The target is a DUF3224 domain-containing protein from Planctomycetota, and the sequence used here may be a single domain of it. The site of interest is a largely hydrophobic patch, built mostly from β-strands with some help from loops. The binder is a 112-residue nanobody, numbered sequentially along its chain rather than by an antibody scheme. All structures and binding effects described here are computed, not measured in a laboratory.

Target sequence: MRIQCEGWWQQEFLGKQAMEPLSLDFRDGAISGSGRDVVGPFTMTGMIREGSVAIDKQYVGQHSARYLGQFDGEGSMQGTWHIGTMTGPWMIYLRGKNAAGADVADVRIVGE

Starting nanobody: EVQLVESGGGLVQAGGSLRLSCVASGIIDDSILMAWYRQPPGNERDWVATIFLGVPAYADSVKGRFTVSRDNAKNTLYLQMNSLEPEDTATYYCWDDDAGIWGQGTLVTVSS

Here is the predicted structure of the unmutated complex.
Amino acid sequence: MRIQCEGWWQQEFLGKQAMEPLSLDFRDGAISGSGRDVVGPFTMTGMIREGSVAIDKQYVGQHSARYLGQFDGEGSMQGTWHIGTMTGPWMIYLRGKNAAGADVADVRIVGE
Amino acid sequence: EVQLVESGGGLVQAGGSLRLSCVASGIIDDSILMAWYRQPPGNERDWVATIFLGVPAYADSVKGRFTVSRDNAKNTLYLQMNSLEPEDTATYYCWDDDAGIWGQGTLVTVSS
Repeated sequence: MRIQCEGWWQQEFLGKQAMEPLSLDFRDGAISGSGRDVVGPFTMTGMIREGSVAIDKQYVGQHSARYLGQFDGEGSMQGTWHIGTMTGPWMIYLRGKNAAGADVADVRIVGE
Repeated sequence: EVQLVESGGGLVQAGGSLRLSCVASGIIDDSILMAWYRQPPGNERDWVATIFLGVPAYADSVKGRFTVSRDNAKNTLYLQMNSLEPEDTATYYCWDDDAGIWGQGTLVTVSS
């Protein structure tokens, strides 16, 4: 299930940094997708299992970040990102519409 | 065992410019948060600028006048200071957040 998402990450000095666009595909507990933020374009690959979220965010041709967190069952994922010893919060909202215009209820199954 | 050495400080008239350098003894890259701080005579050390993931951030008092940058091939952090004011007079320190290490500082004196 492919979803157009909204998201951000935050760092003490840089403030909140939007991830826009952000497109994620959820399939059998697997997460894949791509997006862009102030650092540049990136890909995401990961897993969601029993509400636990783990994502490897790879900036194209650059460093990677580990996103760890939880899905709330209602269309939000949130947690902490990690790059070496650096960490901060992130949030991703599954607010998108699929190509068929399916409602928000469909996003609740991404954690199941 | 990262060591940081600042240079480029000196006496300058108000309205002038200086470029500070901070050479790291170890390899640095964009995933290492580095910063400039300054300590005015008889005062606390204040945050000036940070660079992380290629993204700069600045204290309000220096926005539009100072530019932080990094040359990873030279293991060097820079601070370009333009439109200097007497209130910018301070010892400027380089900070490596991963190593938790300060440089020894370089003195900047801005005369009116």

The target's strands contribute Trp9, Gln11, Leu14, Tyr59, Gln62, His63, Trp81, Ile83 and Met86, and its loops add Phe13, Val38 and Val39. The nanobody meets this surface with Ser31 and Leu33 from CDR1, Thr50, Phe52, Leu53, Val55 and Ala57 from CDR2, Asp98 from CDR3, and framework Trp47. This is our first working design, and each new design is compared with the working design of the moment.

## Design 1: L53V and D98S

Together, L53V in CDR2 and D98S in CDR3 are predicted to be harmless. The shorter valine still lies against target Val39 and His63 but no longer reaches Ile83. Serine only grazes target Thr85, to which Asp98 made a hydrogen bond, and binder Leu33 slips off target Phe13. These losses bring no net change, and the working design stays as it is.

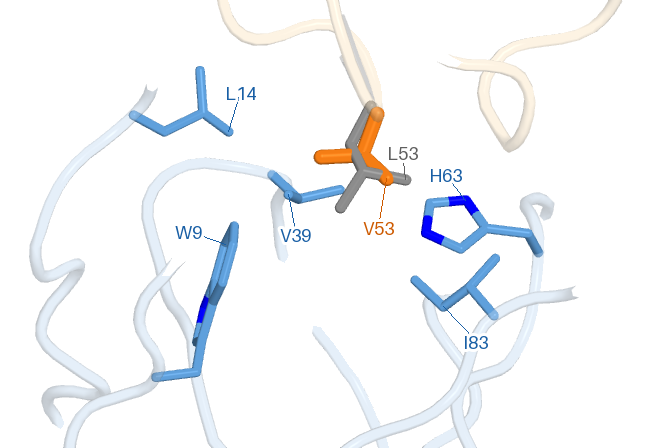
L53V near target Val39, His63 and Ile83, with the old side chain gray, the new one orange and target residues blue. Dashes in these pictures mark polar contacts in a single prediction; the text goes by what most predictions agree on, which may be fewer bonds.

## Design 2: S31G and L53V

Pairing S31G in CDR1 with L53V is disfavored by the calculation. Ser31 rested against target His63, whereas glycine merely brushes Ile83 and Met86, and Val53 again falls short of Ile83. Thinner packing and a more flexible loop may both contribute. Neither substitution is kept.

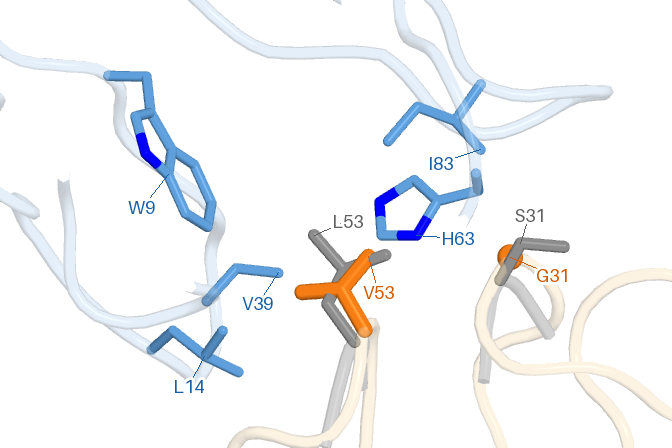
S31G and L53V with target Val39, His63 and Ile83.

## Design 3: V55Y

V55Y in CDR2 is predicted to impair binding severely. Val55 nestles among target Leu14, Val38 and Val39, but with tyrosine the nanobody cannot be placed reliably. The large ring probably overfills a space suited to a compact aliphatic group, so valine stays.

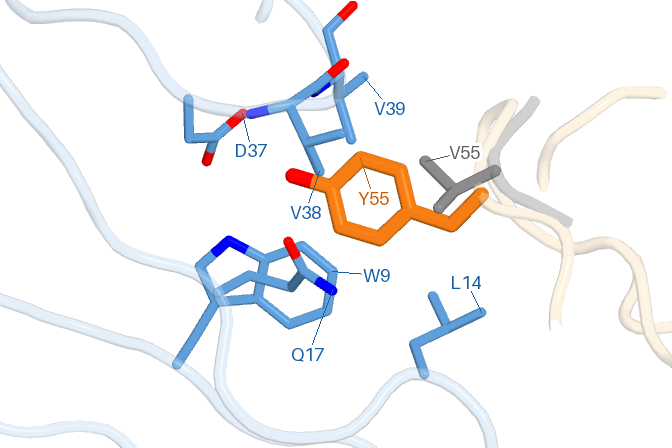
V55Y laid onto the earlier design's pose, near target Leu14, Val38 and Val39.

## Design 4: L33V and L53Y

The calculation strongly disfavors L33V in CDR1 combined with L53Y. Leu33 bridged target Phe13 and Met86, while Leu53 covered Val39, His63 and Ile83. The new design has no dependable binding geometry. Valine may be too short or tyrosine too bulky, and both leucines remain.

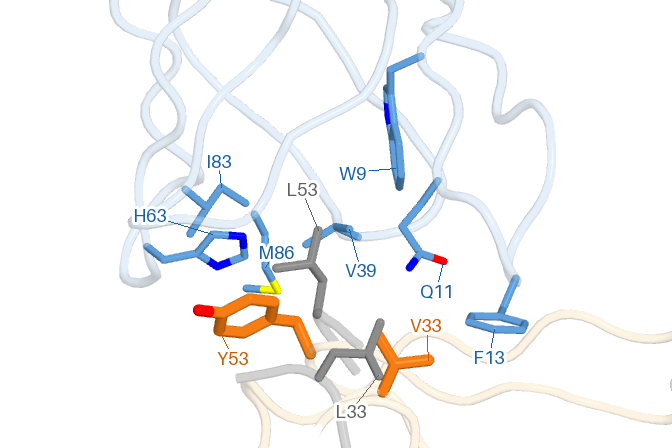
L33V and L53Y with target Phe13, Val39, His63, Ile83 and Met86.

## Design 5: F52L and P56E

Two CDR2 substitutions, F52L and P56E, are predicted to be very harmful and are dropped. The Phe52 ring sat against target Gln11, Leu14, Trp81 and Met86, while Pro56 only skimmed Leu14. The model no longer settles on a clear arrangement. Leucine gives up a broad aromatic face, and removing proline may loosen the loop.

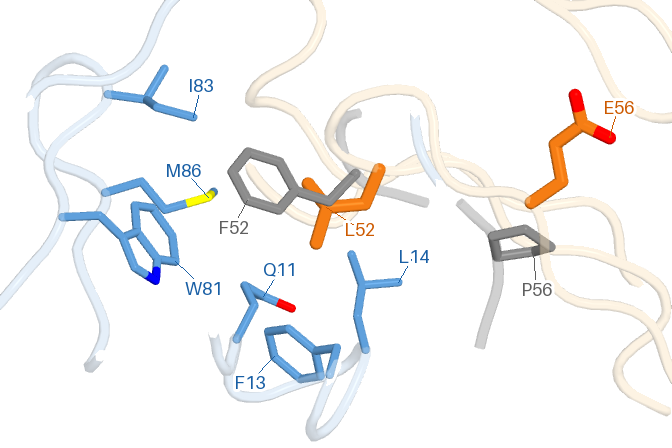
F52L and P56E near target Gln11, Leu14, Trp81 and Met86.

## Design 6: L33P and V55P

With L33P and V55P, predicted binding is badly impaired. Leu33 served target Phe13 and Met86, and Val55 served Leu14, Val38 and Val39, but the variant's placement is uncertain. Proline restricts the backbone and lacks an amide hydrogen, so either substitution could distort its loop. Both are discarded.

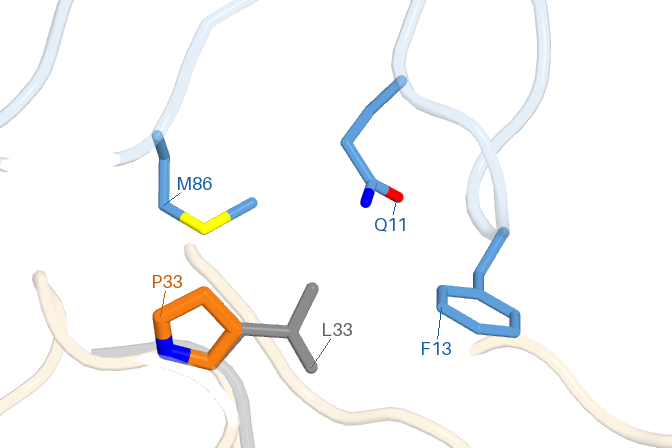
L33P laid onto the earlier design's pose, beside target Gln11, Phe13 and Met86.

## Design 7: D97E and G100Q

In CDR3, D97E and G100Q are predicted to improve binding. Asp97 hardly reached target Met86, while glutamate, one methylene longer, packs against it. Position 100 has no stable target contact either way, and binder Leu33 loses touch with target Phe13. The added reach is a plausible explanation, though Gln100 could act indirectly. Both substitutions enter the working design.

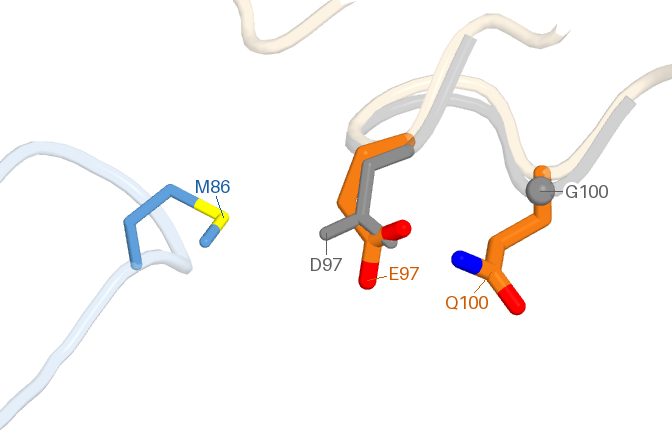
D97E and G100Q with target Met86.

## Design 8: F52S and P56K

F52S with P56K is heavily disfavored by the calculation. Phe52's packing on target Gln11, Leu14, Trp81 and Met86, and Pro56's light touch on Leu14, give way to an unreliable model. A small polar serine would leave much of that surface uncovered, although lysine may share the blame. The pair is set aside.

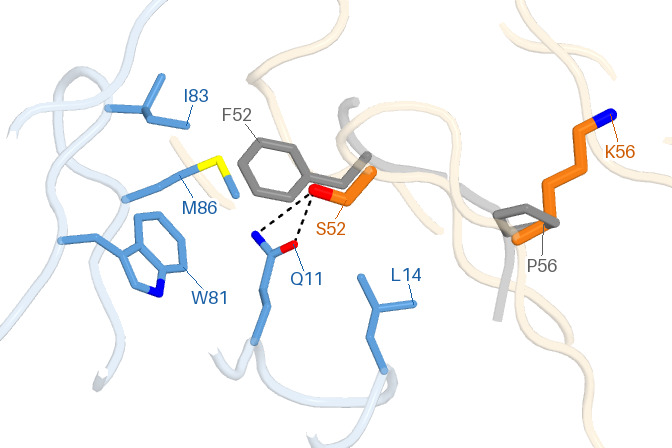
F52S and P56K near target Gln11, Leu14, Trp81 and Met86.

## Design 9: I28T

I28T in CDR1 is predicted to be helpful, and it is carried forward. Neither isoleucine nor threonine holds a contact with the target here. The difference appears nearby, where binder Ile32 now packs against target His63, Ile83 and Met86. Meanwhile, binder Phe52 lets go of target Met86, and binder Leu53 of target Ile83. The substitution seems to reposition CDR1 so that an existing hydrophobic side chain joins the interface.

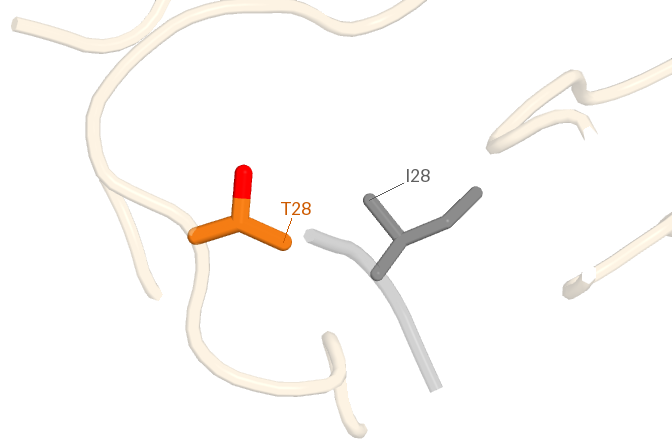
I28T with the old binder laid onto the new pose and no target residue close enough to draw.

## Design 10: A57I

A57I in CDR2 is predicted to be very harmful. Isoleucine touches target Phe13 and Leu14, just as alanine does in the working design, but binder Phe52 loses its contact with target Trp81. The extra bulk may wedge CDR2 away from the surface, so adding hydrophobic volume is no guarantee of better packing. Alanine is retained.

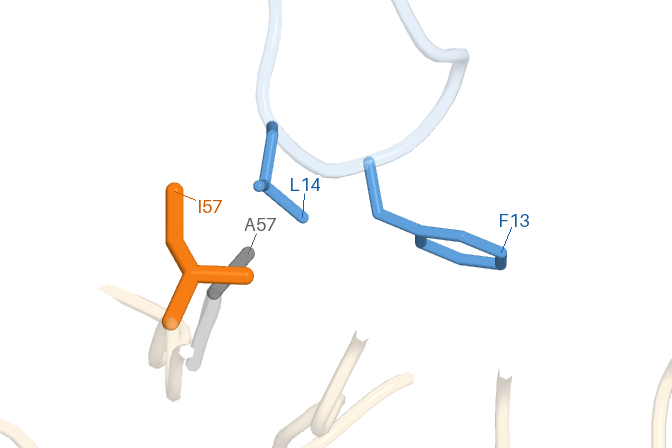
A57I against target Phe13 and Leu14.

## Design 11: L33F and L53E

Combining L33F with L53E is predicted to impair binding sharply. Leu33 lay on target Met86 and Leu53 on Val39 and His63, but the variant yields no trustworthy complex. Phenylalanine may crowd its neighbors, and burying a charge beside target Val39 would likely be costly. The working design is unchanged.

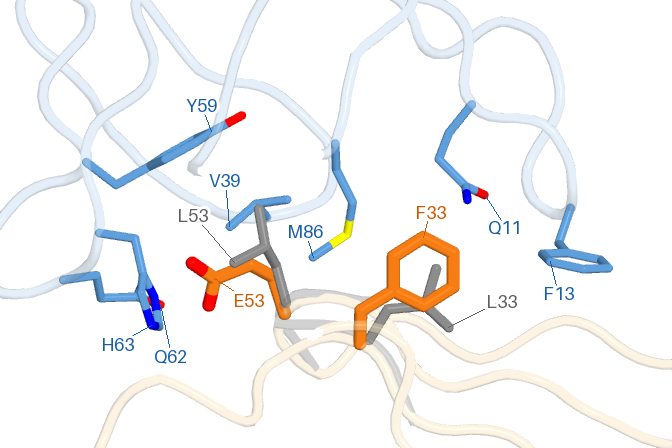
L33F and L53E laid onto the earlier design's pose, near target Val39, His63 and Met86.

## Design 12: S31P and I32V

The CDR1 pair S31P and I32V is favored by the calculation. Ser31 had by now no lasting target contact, and proline just brushes target His63. Val32 keeps all of isoleucine's partners, target His63, Ile83 and Met86. The contacts say little about the gain, though a stiffer loop or a neater fit could account for it. Both join the working design.

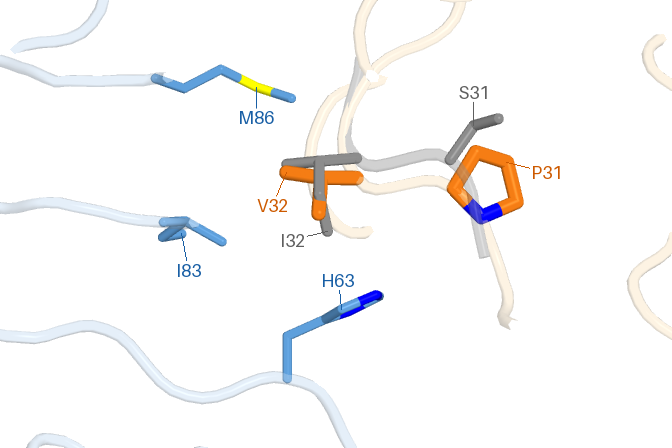
S31P and I32V with target His63, Ile83 and Met86.

## Design 13: P31K and F52T

P31K and F52T together are strongly disfavored by the calculation. In the working design, Pro31 grazes target His63 and Phe52 spans Trp9, Gln11, Leu14 and Trp81. The variant cannot be positioned with confidence. Threonine is probably too small to replace the ring, and lysine may also relax CDR1. Neither is adopted.

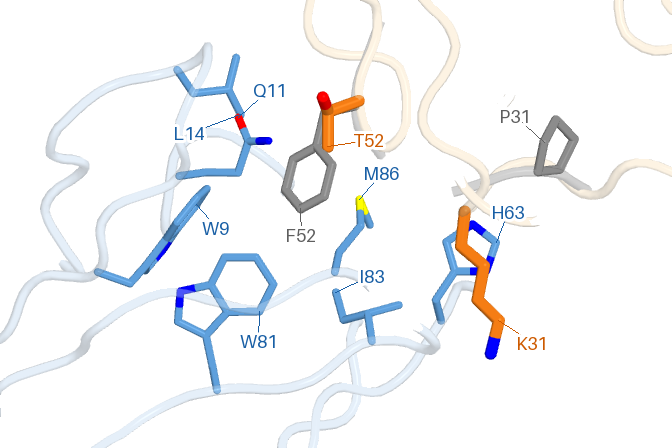
P31K and F52T near target Trp9, Gln11, Leu14, His63 and Trp81.

## Design 14: L53V

On its own, L53V is predicted to be very harmful. Leu53 now reaches target Tyr59 as well as Val39 and His63, and valine keeps only the latter two. The same substitution was tolerated alongside D98S in design 1, when Tyr59 was not among leucine's partners. Its cost apparently depends on the surrounding interface, and leucine stays.

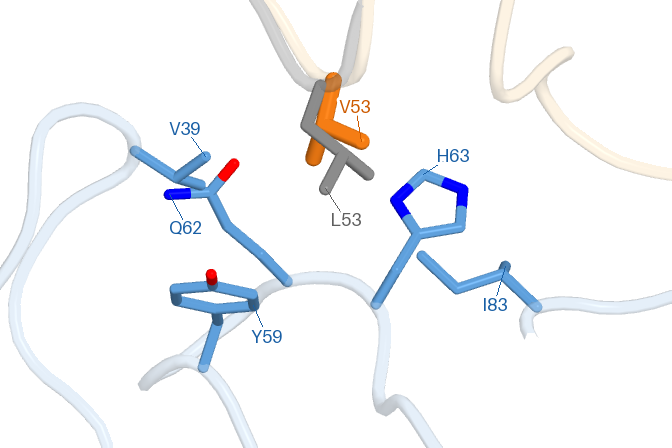
L53V with target Val39, Tyr59 and His63.

## Design 15: L33I and F52M

L33I with F52M is predicted to impair binding. Ile33 still meets target Met86, and Met52 still meets Trp9, Gln11, Leu14 and Trp81, so lost partners do not explain the result. A flexible methionine may fit the tryptophans less well than a flat ring, or isoleucine's branching may be awkward. The pair is not kept.

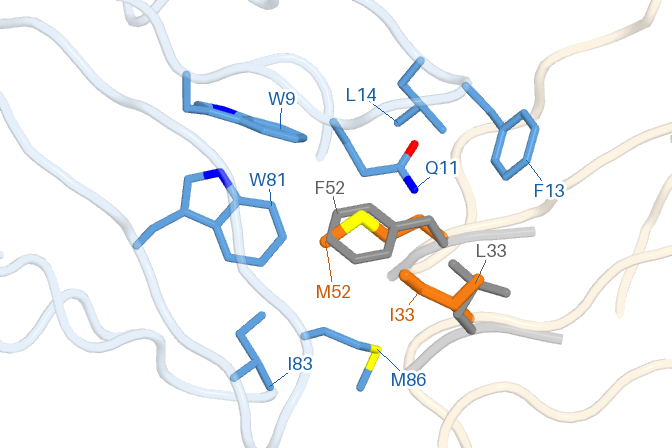
L33I and F52M with target Trp9, Gln11, Leu14, Trp81 and Met86.

## Design 16: L53S

The calculation disfavors L53S, though less than it did valine in design 14. Serine keeps target Val39, loses Tyr59, and trades packing on His63 for a hydrogen bond to it. The backbone of binder Asp30, meanwhile, loses its own hydrogen bond to that histidine. The new polar contact may partly offset the missing packing, but Leu53 remains.

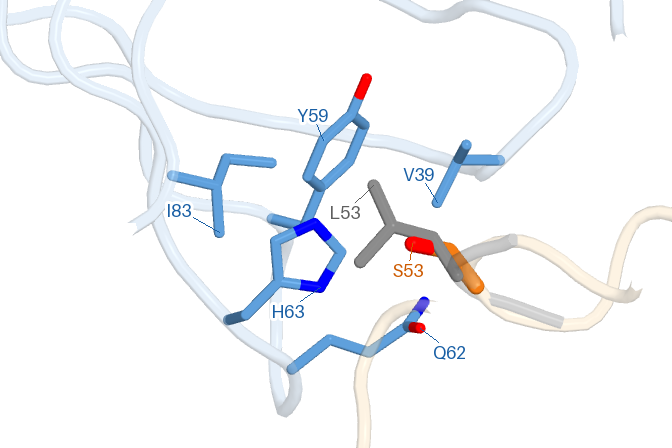
L53S with target Val39, Tyr59 and His63.

## Design 17: P31S and T50L

P31S in CDR1 and T50L in CDR2 are predicted to be highly harmful. Pro31 lightly touched target His63 and Thr50 packed against Phe13, while the variant has no well-defined placement. Serine was present at position 31 in earlier working designs, which points to crowding by leucine, without isolating it. Both are left behind.

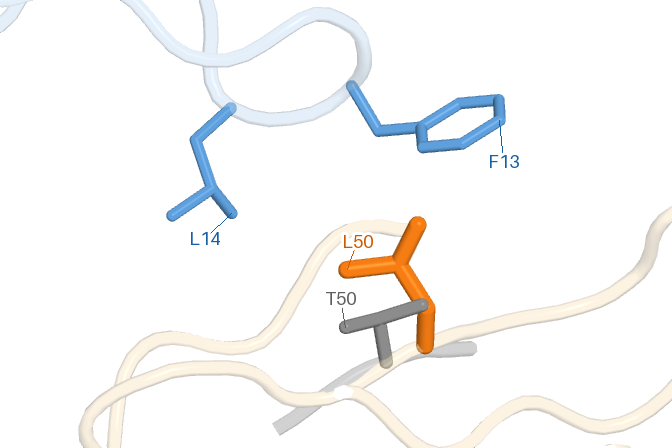
T50L beside target Phe13 and Leu14.

## Design 18: D30R

D30R in CDR1 is predicted to be harmless. The backbone hydrogen bond to target His63 survives, and arginine adds another to the backbone of target Gly61. That bond brings no clear benefit, perhaps because it competes with water and restrains a flexible side chain. Asp30 stays.

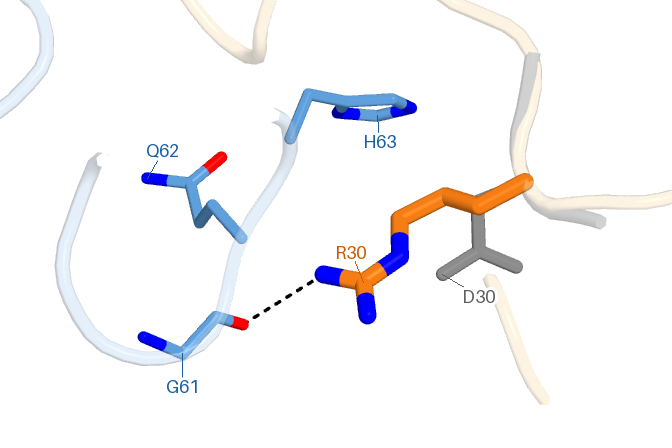
D30R near target Gly61, Gln62 and His63.

## Design 19: D30E

D30E is predicted to leave binding essentially unchanged. Glutamate preserves the backbone hydrogen bond to target His63 and adds some packing against it. Since either charge is tolerated, this position seems to contribute mainly through its backbone. The working design keeps aspartate.

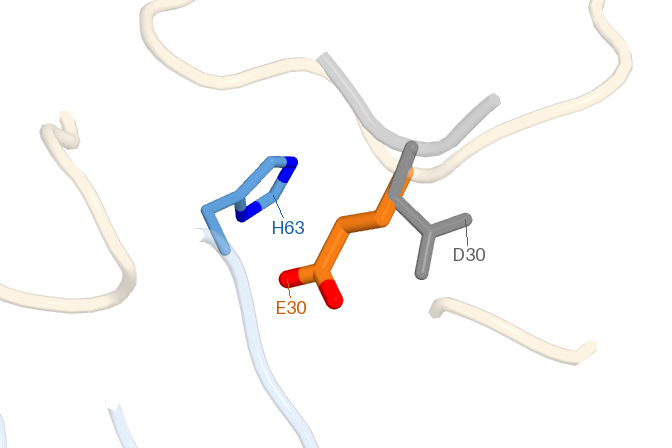
D30E beside target His63.

## What this target wants

The best design overall is design 12, which carries I28T, S31P, I32V, D97E and G100Q. It is predicted to bind far better than the starting nanobody, and its interface is modelled with confidence.

Final nanobody: EVQLVESGGGLVQAGGSLRLSCVASGITDDPVLMAWYRQPPGNERDWVATIFLGVPAYADSVKGRFTVSRDNAKNTLYLQMNSLEPEDTATYYCWDEDAQIWGQGTLVTVSS

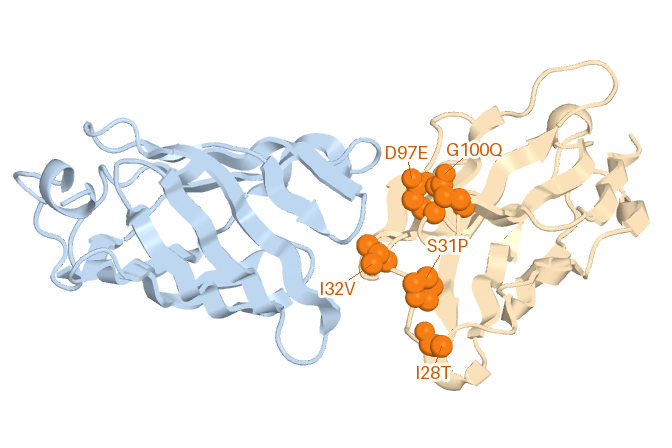
The final complex, with the target pale blue, the binder pale orange and side chains that differ from the start as orange spheres.

The predictions favor a closely fitted, hydrophobic CDR2. Binder position 52 does best as phenylalanine against target Trp9, Gln11, Leu14 and Trp81, although every alternative came with a second substitution. Position 53 favors leucine, long enough to span target Val39, Tyr59 and His63. Compact side chains suit the rest: Val55 among target Leu14, Val38 and Val39, Ala57 against Phe13 and Leu14, and Thr50 joining framework Trp47 on Phe13.

Around target His63, Ile83 and Met86, the calculation favors a branched aliphatic residue at binder position 32, supported by Thr28 and possibly Pro31. Binder Leu33 and Glu97 complete the packing on target Met86. Binder position 30 offers its backbone to target His63 and accepts either charge.

The predictions argue against bulk at binder positions 55 and 57, and probably 50, and against shortening Leu53 in the final interface. Replacing Phe52, Leu33 or Pro56 also looks risky, on the evidence of paired substitutions. The computed gains come from adjusting CDR1 and CDR3 around an unchanged CDR2 sequence.